# Designing a nanobody against an S1 domain protein

The target is an RNA binding S1 domain protein from Actinomycetes: MPHQDGAHSAWDLFVAGHEVGDVLIAPVTKAVPVGVFVRLSKTIEGLVHQDSLSGAPDVGDLLRVRIDEIDRTRRRVRLSAS

The starting nanobody, numbered sequentially rather than by an antibody scheme, is: QVQLQESGGGLVQAGGSLRLSCAAAGRSVSSYAFGWFRQAPGKEREFVGTMDADGTVTYYADSVKGRFIISRDNAKNTVYLQMNSLKPEDTAVYYCAALKEAIIKRKSWPYWGQGTQVTVSS

Predicted complex (target, then binder):
Amino acid sequence: MPHQDGAHSAWDLFVAGHEVGDVLIAPVTKAVPVGVFVRLSKTIEGLVHQDSLSGAPDVGDLLRVRIDEIDRTRRRVRLSAS
Amino acid sequence: QVQLQESGGGLVQAGGSLRLSCAAAGRSVSSYAFGWFRQAPGKEREFVGTMDADGTVTYYADSVKGRFIISRDNAKNTVYLQMNSLKPEDTAVYYCAALKEAIIKRKSWPYWGQGTQVTVSS
């Protein structure tokens, strides 16, 4: 839900510039039981599910990831390591 | 197995540009993700940027984003770091490194060059 001042929210800019299937390099920000979060922009993170991980990345590691889903209603991005 | 050698360092005025080269031997550059790192006197080595093995995506440290560009030339088996809008705080020994893994570590890379000095005068 965009409610930032200015022309575009960070979420709006992200969805305008990305689509499912896109590949990125992104840093790990947090490990959780189901996988890791990675930073996609200064205010947006996505989840990489553990099933796609070949190891146990640490916070700060970089992952090559593919966007699997952009949920515009919940403002969530899901990714897989590629 | 891959052997890396940096070149192209030197003295440059602030605001100037410089292109570093990382020549690879023993293996093709298309088999590796590449990273550029730098170390200023008295500081820890820091990550500058990386390019994946396919050469399709890059990632840069915030301090250099928008100013530095990584590229490669497979025919010359060489990776480049184009450094623009140089600042005195960019002064450091620059290293290239190579990695053949899905998880790209910021510090723990198996193959390193010997380094090339970049000095940016104010």

All structures and binding effects here are model predictions, and experiments might show something different.

## Trial 1

If V57A and R106L are made in the starting binder, would you expect stronger or weaker binding?

Result: Stronger, by prediction, and this becomes the running best. In CDR2, Ala57 lies against the target's Val23, Leu24 and Ile25 just as valine did, so a methyl group seems enough there. In CDR3, Arg106 rested on target Gly60 and hydrogen-bonded to its backbone, whereas Leu106 meets target Leu62. That hydrophobic pairing may help, but neither substitution is tested alone.

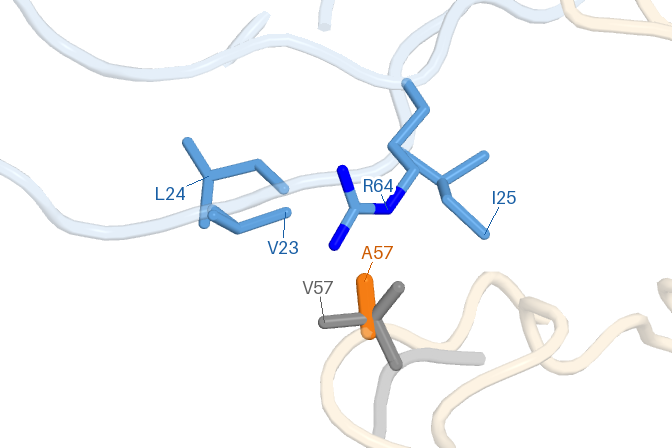
V57A beside target Val23, Leu24, Ile25 and Arg64, with the old side chain gray, the new one orange and target residues blue. Here and below, any dashes link polar atoms that lie close in one sampled model; only those that persist from model to model count as bonds in the text.

## Trial 2

Is it true that D52A, I103F and I104P leave binding unaffected?

Result: No, predicted binding drops sharply, and no reliable pose emerges. In CDR2, Asp52 had a salt bridge to target Arg64, which alanine cannot form. In CDR3, Ile103 nestled against target Gly55, Pro57, Asp61 and Leu63, while Ile104 shared a backbone hydrogen bond with target Leu62. Proline lacks an amide hydrogen and could disrupt that pairing, though any of these substitutions might be responsible.

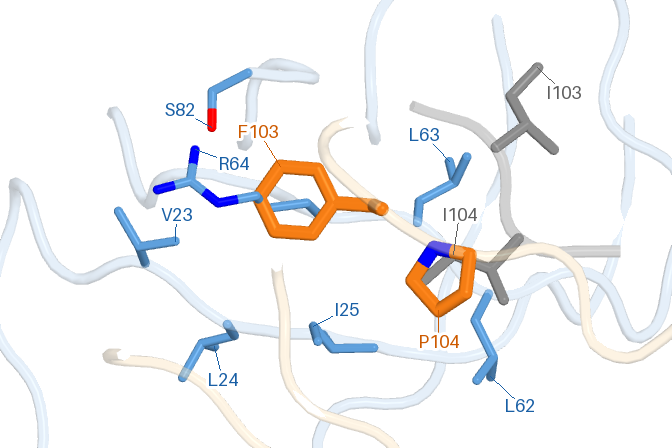
I103F and I104P laid onto the earlier pose, near target Ile25, Leu62, Leu63 and Arg64.

## Trial 3

How do T50L and Y59L, both in CDR2, change engagement with the target?

Result: They greatly weaken predicted engagement. Thr50 sat against target Ile25, and Leu50 reaches Leu62 as well. Tyr59 spanned target Ile25, Pro27 and Leu62, but Leu59 misses Pro27. The binder's framework residue Phe47 also loses its contact with Leu62. This patch appears to need a particular shape as well as hydrophobicity.

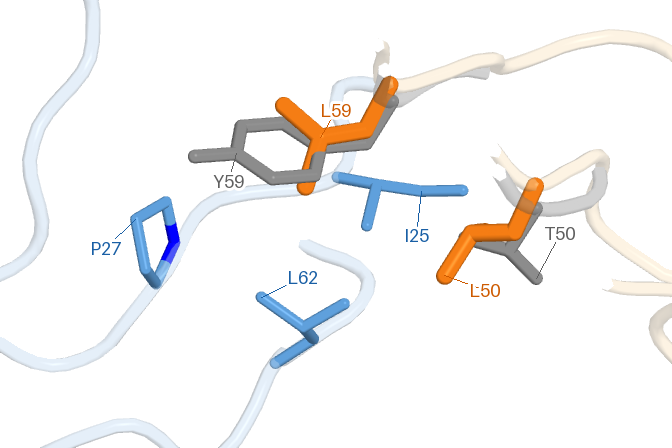
Y59L and T50L with target Ile25, Pro27 and Leu62.

## Trial 4

Do D54Q and Y59V undermine what the running best does well?

Result: Yes, predicted binding is far poorer, and the binder cannot be placed with confidence. Neutral glutamine cannot keep the salt bridge from Asp54, in CDR2, to target Arg64. Valine is probably too short to cover the surface beneath the Tyr59 ring. Either loss could matter.

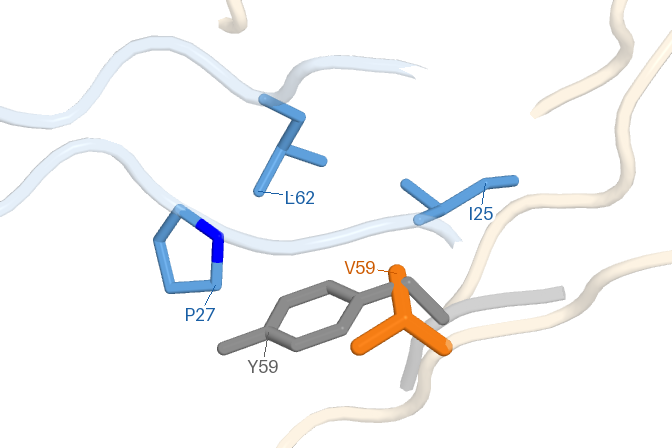
Y59V with target Ile25, Pro27 and Leu62.

## Trial 5

With Y59V and I104N, would you call the binder stronger or weaker?

Result: Much weaker in the prediction, with no dependable pose. The binder's Tyr59 and Ile104 both leaned on target Leu62. Shrinking one and making the other polar plausibly strips hydrophobic cover from that leucine.

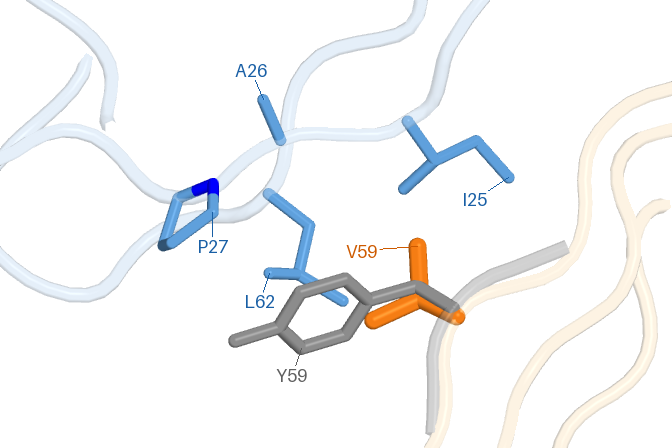
Y59V laid onto the earlier pose, near target Ile25, Ala26, Pro27 and Leu62.

## Trial 6

Is binding indifferent to T58S in CDR2 and W109F in CDR3?

Result: No, predicted binding rises, and both substitutions join the running best. Ser58 only grazes target Ile25, as threonine did, and neither tryptophan nor phenylalanine at 109 keeps a lasting contact with the target. The contacts do not explain this gain.

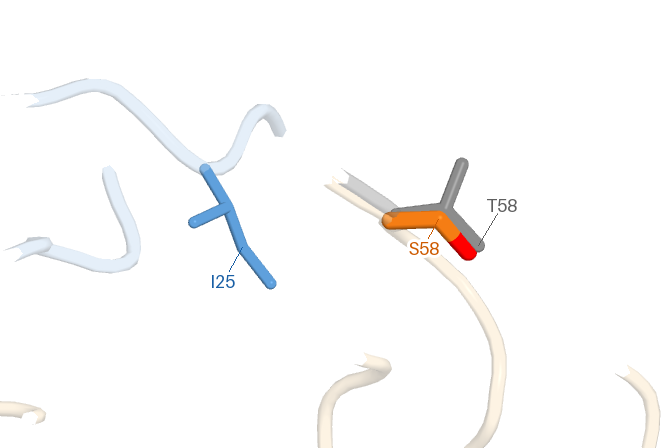
T58S beside target Ile25.

## Trial 7

What do A33V, D54E and T56I do to the binder's hold on the target?

Result: They strengthen the modelled hold and are carried forward. Thr56 in CDR2 merely brushed target Val23 and Arg64, while Ile56 settles against Val23, a natural partner for a nonpolar side chain. Glu54 retains the negative charge and the salt bridge to target Arg64. Position 33, in CDR1, makes no consistent contact before or after. The new packing is a possible cause, but it is not isolated.

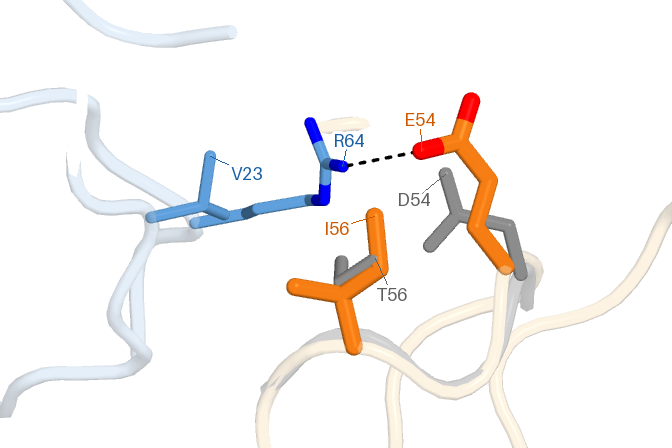
T56I and D54E with target Val23 and Arg64.

## Trial 8

Do T50N and S58G undercut the running best?

Result: Yes, the predicted loss is large. Where Thr50 fitted against target Ile25, the more polar Asn50 only skims Ile25 and Leu62. Gly58 touches Ile25 lightly, as serine did, but may loosen the binder's backbone. The binder's Phe47 gains contact with target Leu62, while its Ile56 slips off Val23, suggesting that CDR2 sits differently.

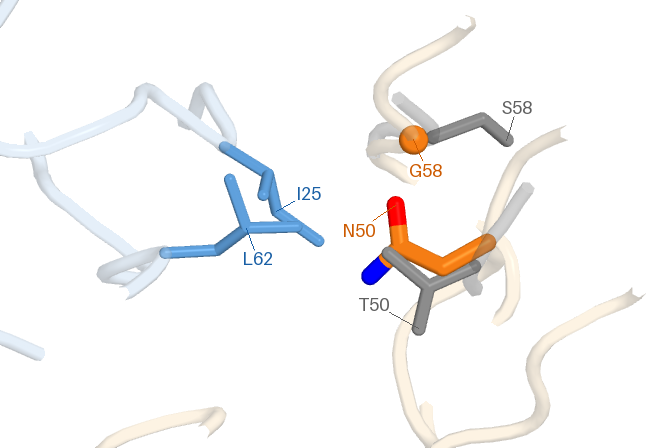
T50N and S58G with target Ile25 and Leu62.

## Trial 9

If M51F and I104V are made, is the binder stronger or weaker?

Result: It is predicted to be far weaker. Ile104 in the running best contacts both Ile25 and Leu62 of the target. The shorter Val104 keeps the packing and backbone hydrogen bond with Leu62 but no longer reaches Ile25. Position 51, in CDR2, has only a glancing contact with Ile25 either way. The lost reach may be costly, or the bulky phenylalanine may strain the binder.

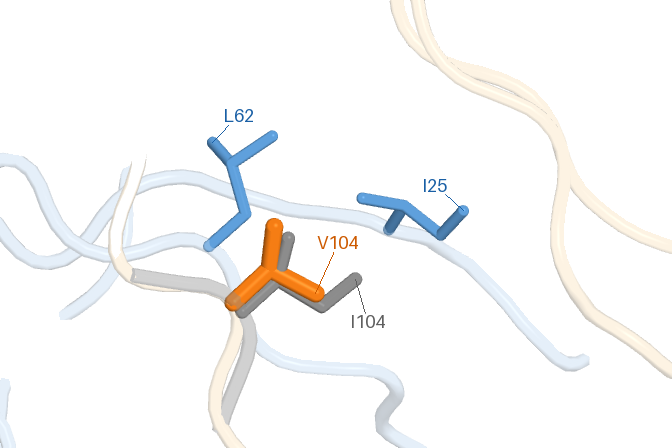
I104V with target Ile25 and Leu62.

## Trial 10

Is it true that S31T, E54D and I56V leave binding unaffected?

Result: Yes, predicted binding is essentially the same, and the running best stays. Asp54 bridges to target Arg64 as glutamate did, so either acid seems to serve. Val56 has just a faint contact with target Val23, which suggests that the closer packing of Ile56 is not essential. Position 31, in CDR1, has no stable target contact with either side chain.

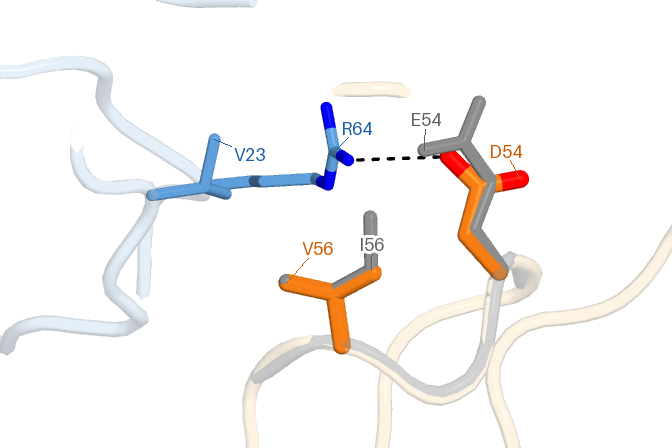
I56V and E54D with target Val23 and Arg64.

## Trial 11

How do D52V and Y59N alter engagement with the target?

Result: Computed engagement falls steeply. Val52 lies against target Val23, Ile25 and Arg64 but gives up the salt bridge of Asp52. Asn59 retains only Ile25, losing tyrosine's packing on target Pro27 and Leu62 and the hydrogen bond it makes to Arg39 in the running best. The binder's Ile56 also leaves Val23. A new backbone hydrogen bond from binder Ala102 to target Arg64 apparently cannot compensate.

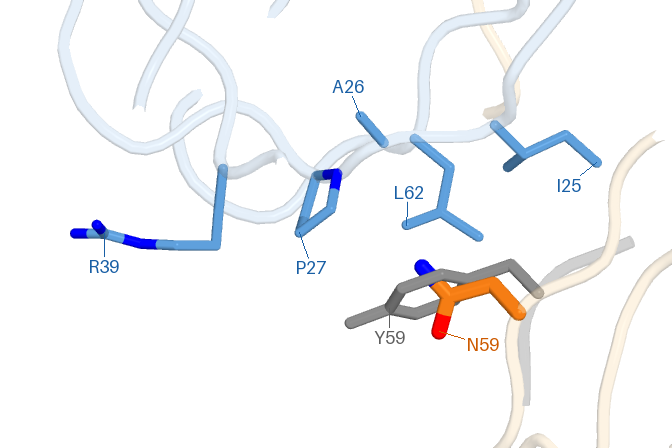
Y59N with target Ile25, Ala26, Pro27, Arg39 and Leu62.

## Trial 12

Do I104H and K105N compromise what the running best achieves?

Result: Yes, severely in the prediction, which finds no trustworthy pose. Lys105 in CDR3 formed salt bridges with target Asp58 and Asp61, and asparagine has no charge to offer them. Histidine at 104 puts a polar ring where isoleucine met target Ile25 and Leu62. Both look like poor chemical matches, though their effects cannot be separated.

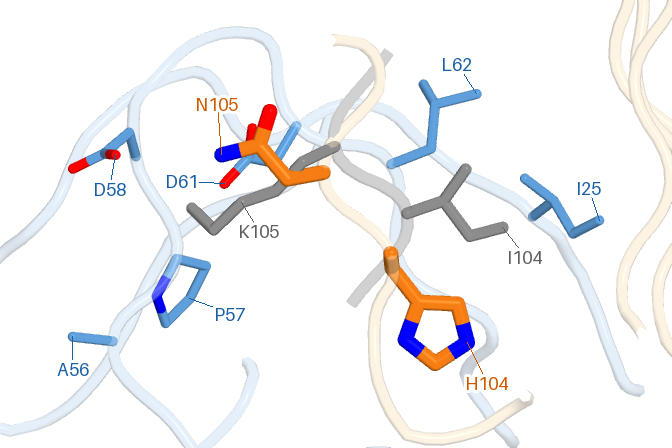
K105N and I104H laid onto the earlier pose, near target Ile25, Asp58, Asp61 and Leu62.

## Trial 13

Given T50S and D52K, would you expect a stronger or weaker binder?

Result: A far weaker one is predicted, and its placement is uncertain. Lys52 replaces the acidic partner of target Arg64 with a positive charge, which probably repels it. Ser50 lacks the methyl group of threonine, which may matter for packing on target Ile25.

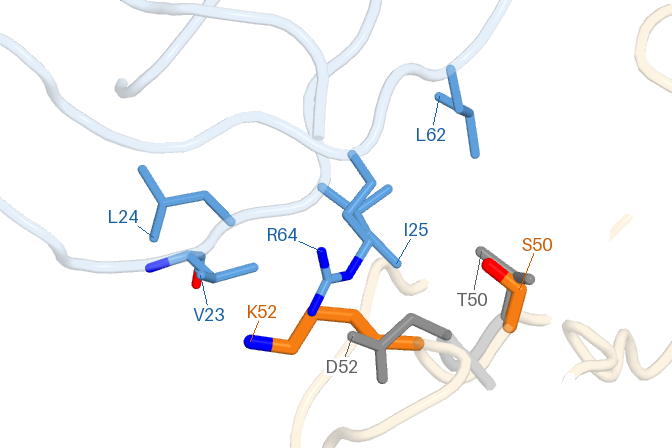
D52K and T50S laid onto the earlier pose, near target Val23, Ile25, Leu62 and Arg64.

## Trial 14

Would T50S and S58L leave binding as it is?

Result: No, modelled binding drops heavily, even with Asp52 in place. Ser50 makes only marginal contact with target Ile25 and Leu62, and Leu58 grazes Ile25 just as serine did. Position 50 is the likelier cause, since larger, smaller and more polar replacements there all accompany large losses, though always alongside another substitution.

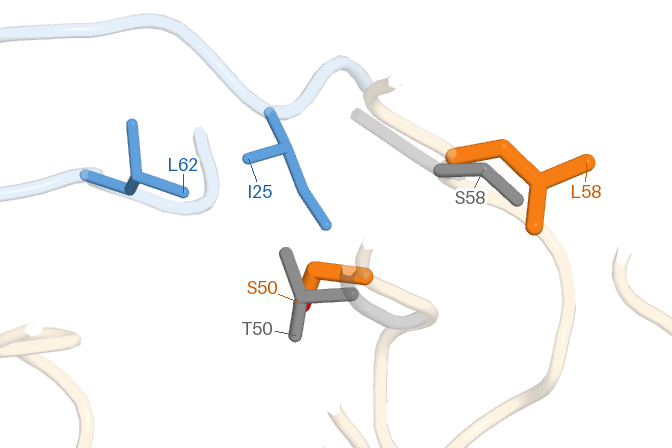
T50S and S58L with target Ile25 and Leu62.

## Trial 15

How do S58R and K105R affect the binder's engagement?

Result: Predicted engagement is about unchanged, so neither is adopted. Arg105 preserves lysine's salt bridges to target Asp58 and Asp61 and its packing on Asp61, and adds a hydrogen bond to the backbone of target Ala56. Positive charge seems to be the main need here. Arg58 still only brushes target Ile25, so that position appears to have room for a long side chain.

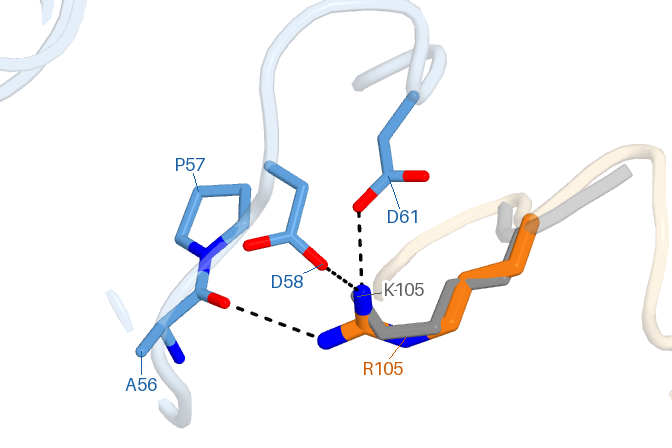
K105R with target Ala56, Pro57, Asp58 and Asp61.

## Trial 16

Do L99M and A102G, both in CDR3, undermine the running best?

Result: No, they build on it, and the improved predicted binder takes its place. Position 99 has no persistent target contact as leucine or methionine. Ala102 lightly touched target Ser54 and Leu63, and Gly102 loses even that. Glycine might let the loop settle more comfortably, but the contacts offer no explanation.

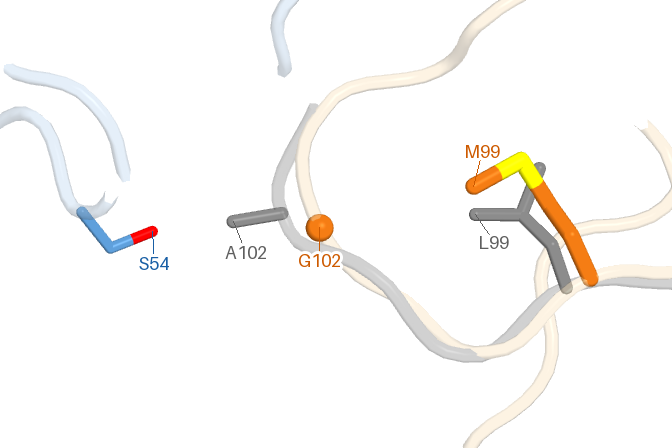
A102G and L99M with target Ser54.

## Trial 17

If D52W and Y59L are made, does the binder come out stronger or weaker?

Result: Far weaker by prediction, with no well-defined pose. Tryptophan puts a bulky, neutral ring where Asp52 paired with target Arg64. Leucine removes the aromatic ring at 59 and, as in trial 3, may fall short of target Pro27.

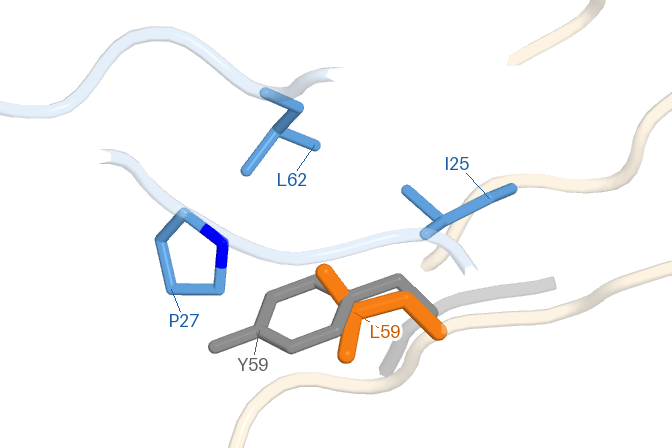
Y59L with target Ile25, Pro27 and Leu62.

## What this target wants from a binder

The overall best design comes from trial 16 and carries A33V, D54E, T56I, V57A, T58S, L99M, A102G, R106L and W109F. It is predicted to bind far better than the starting nanobody, with a confidently modelled interface.

Its sequence is: QVQLQESGGGLVQAGGSLRLSCAAAGRSVSSYVFGWFRQAPGKEREFVGTMDAEGIASYYADSVKGRFIISRDNAKNTVYLQMNSLKPEDTAVYYCAAMKEGIIKLKSFPYWGQGTQVTVSS

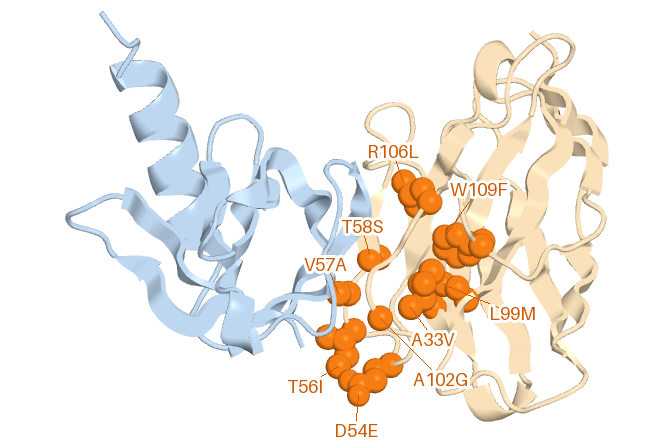
The whole final complex, with the target pale blue, the binder pale orange and side chains that differ from the start as orange spheres.

The predictions favor closely fitted cover for the target's hydrophobic strand residues. Binder Thr50 sits on Ile25, Tyr59 spans Ile25, Pro27 and Leu62, and Ile104 joins Ile25 and Leu62 while pairing with the Leu62 backbone. Nearby, a small Ala57 suffices against target Val23, Leu24 and Ile25, and either isoleucine or valine serves at 56. Binder Ile103 contributes nonpolar packing on target Gly55, Pro57, Asp61 and Leu63.

Around this patch, the predictions favor complementary charges. Binder Asp52 and either acid at 54 face target Arg64, while lysine or arginine at 105 faces target Asp58 and Asp61.

They disfavor removing or reversing those charges, shrinking Tyr59, replacing Thr50, or putting a shorter, polar or proline residue at 104. These changes always came with others, so the individual costs remain inferences. Conservative substitutions with little or no target contact can accompany predicted gains, while added contacts do not by themselves make a better design.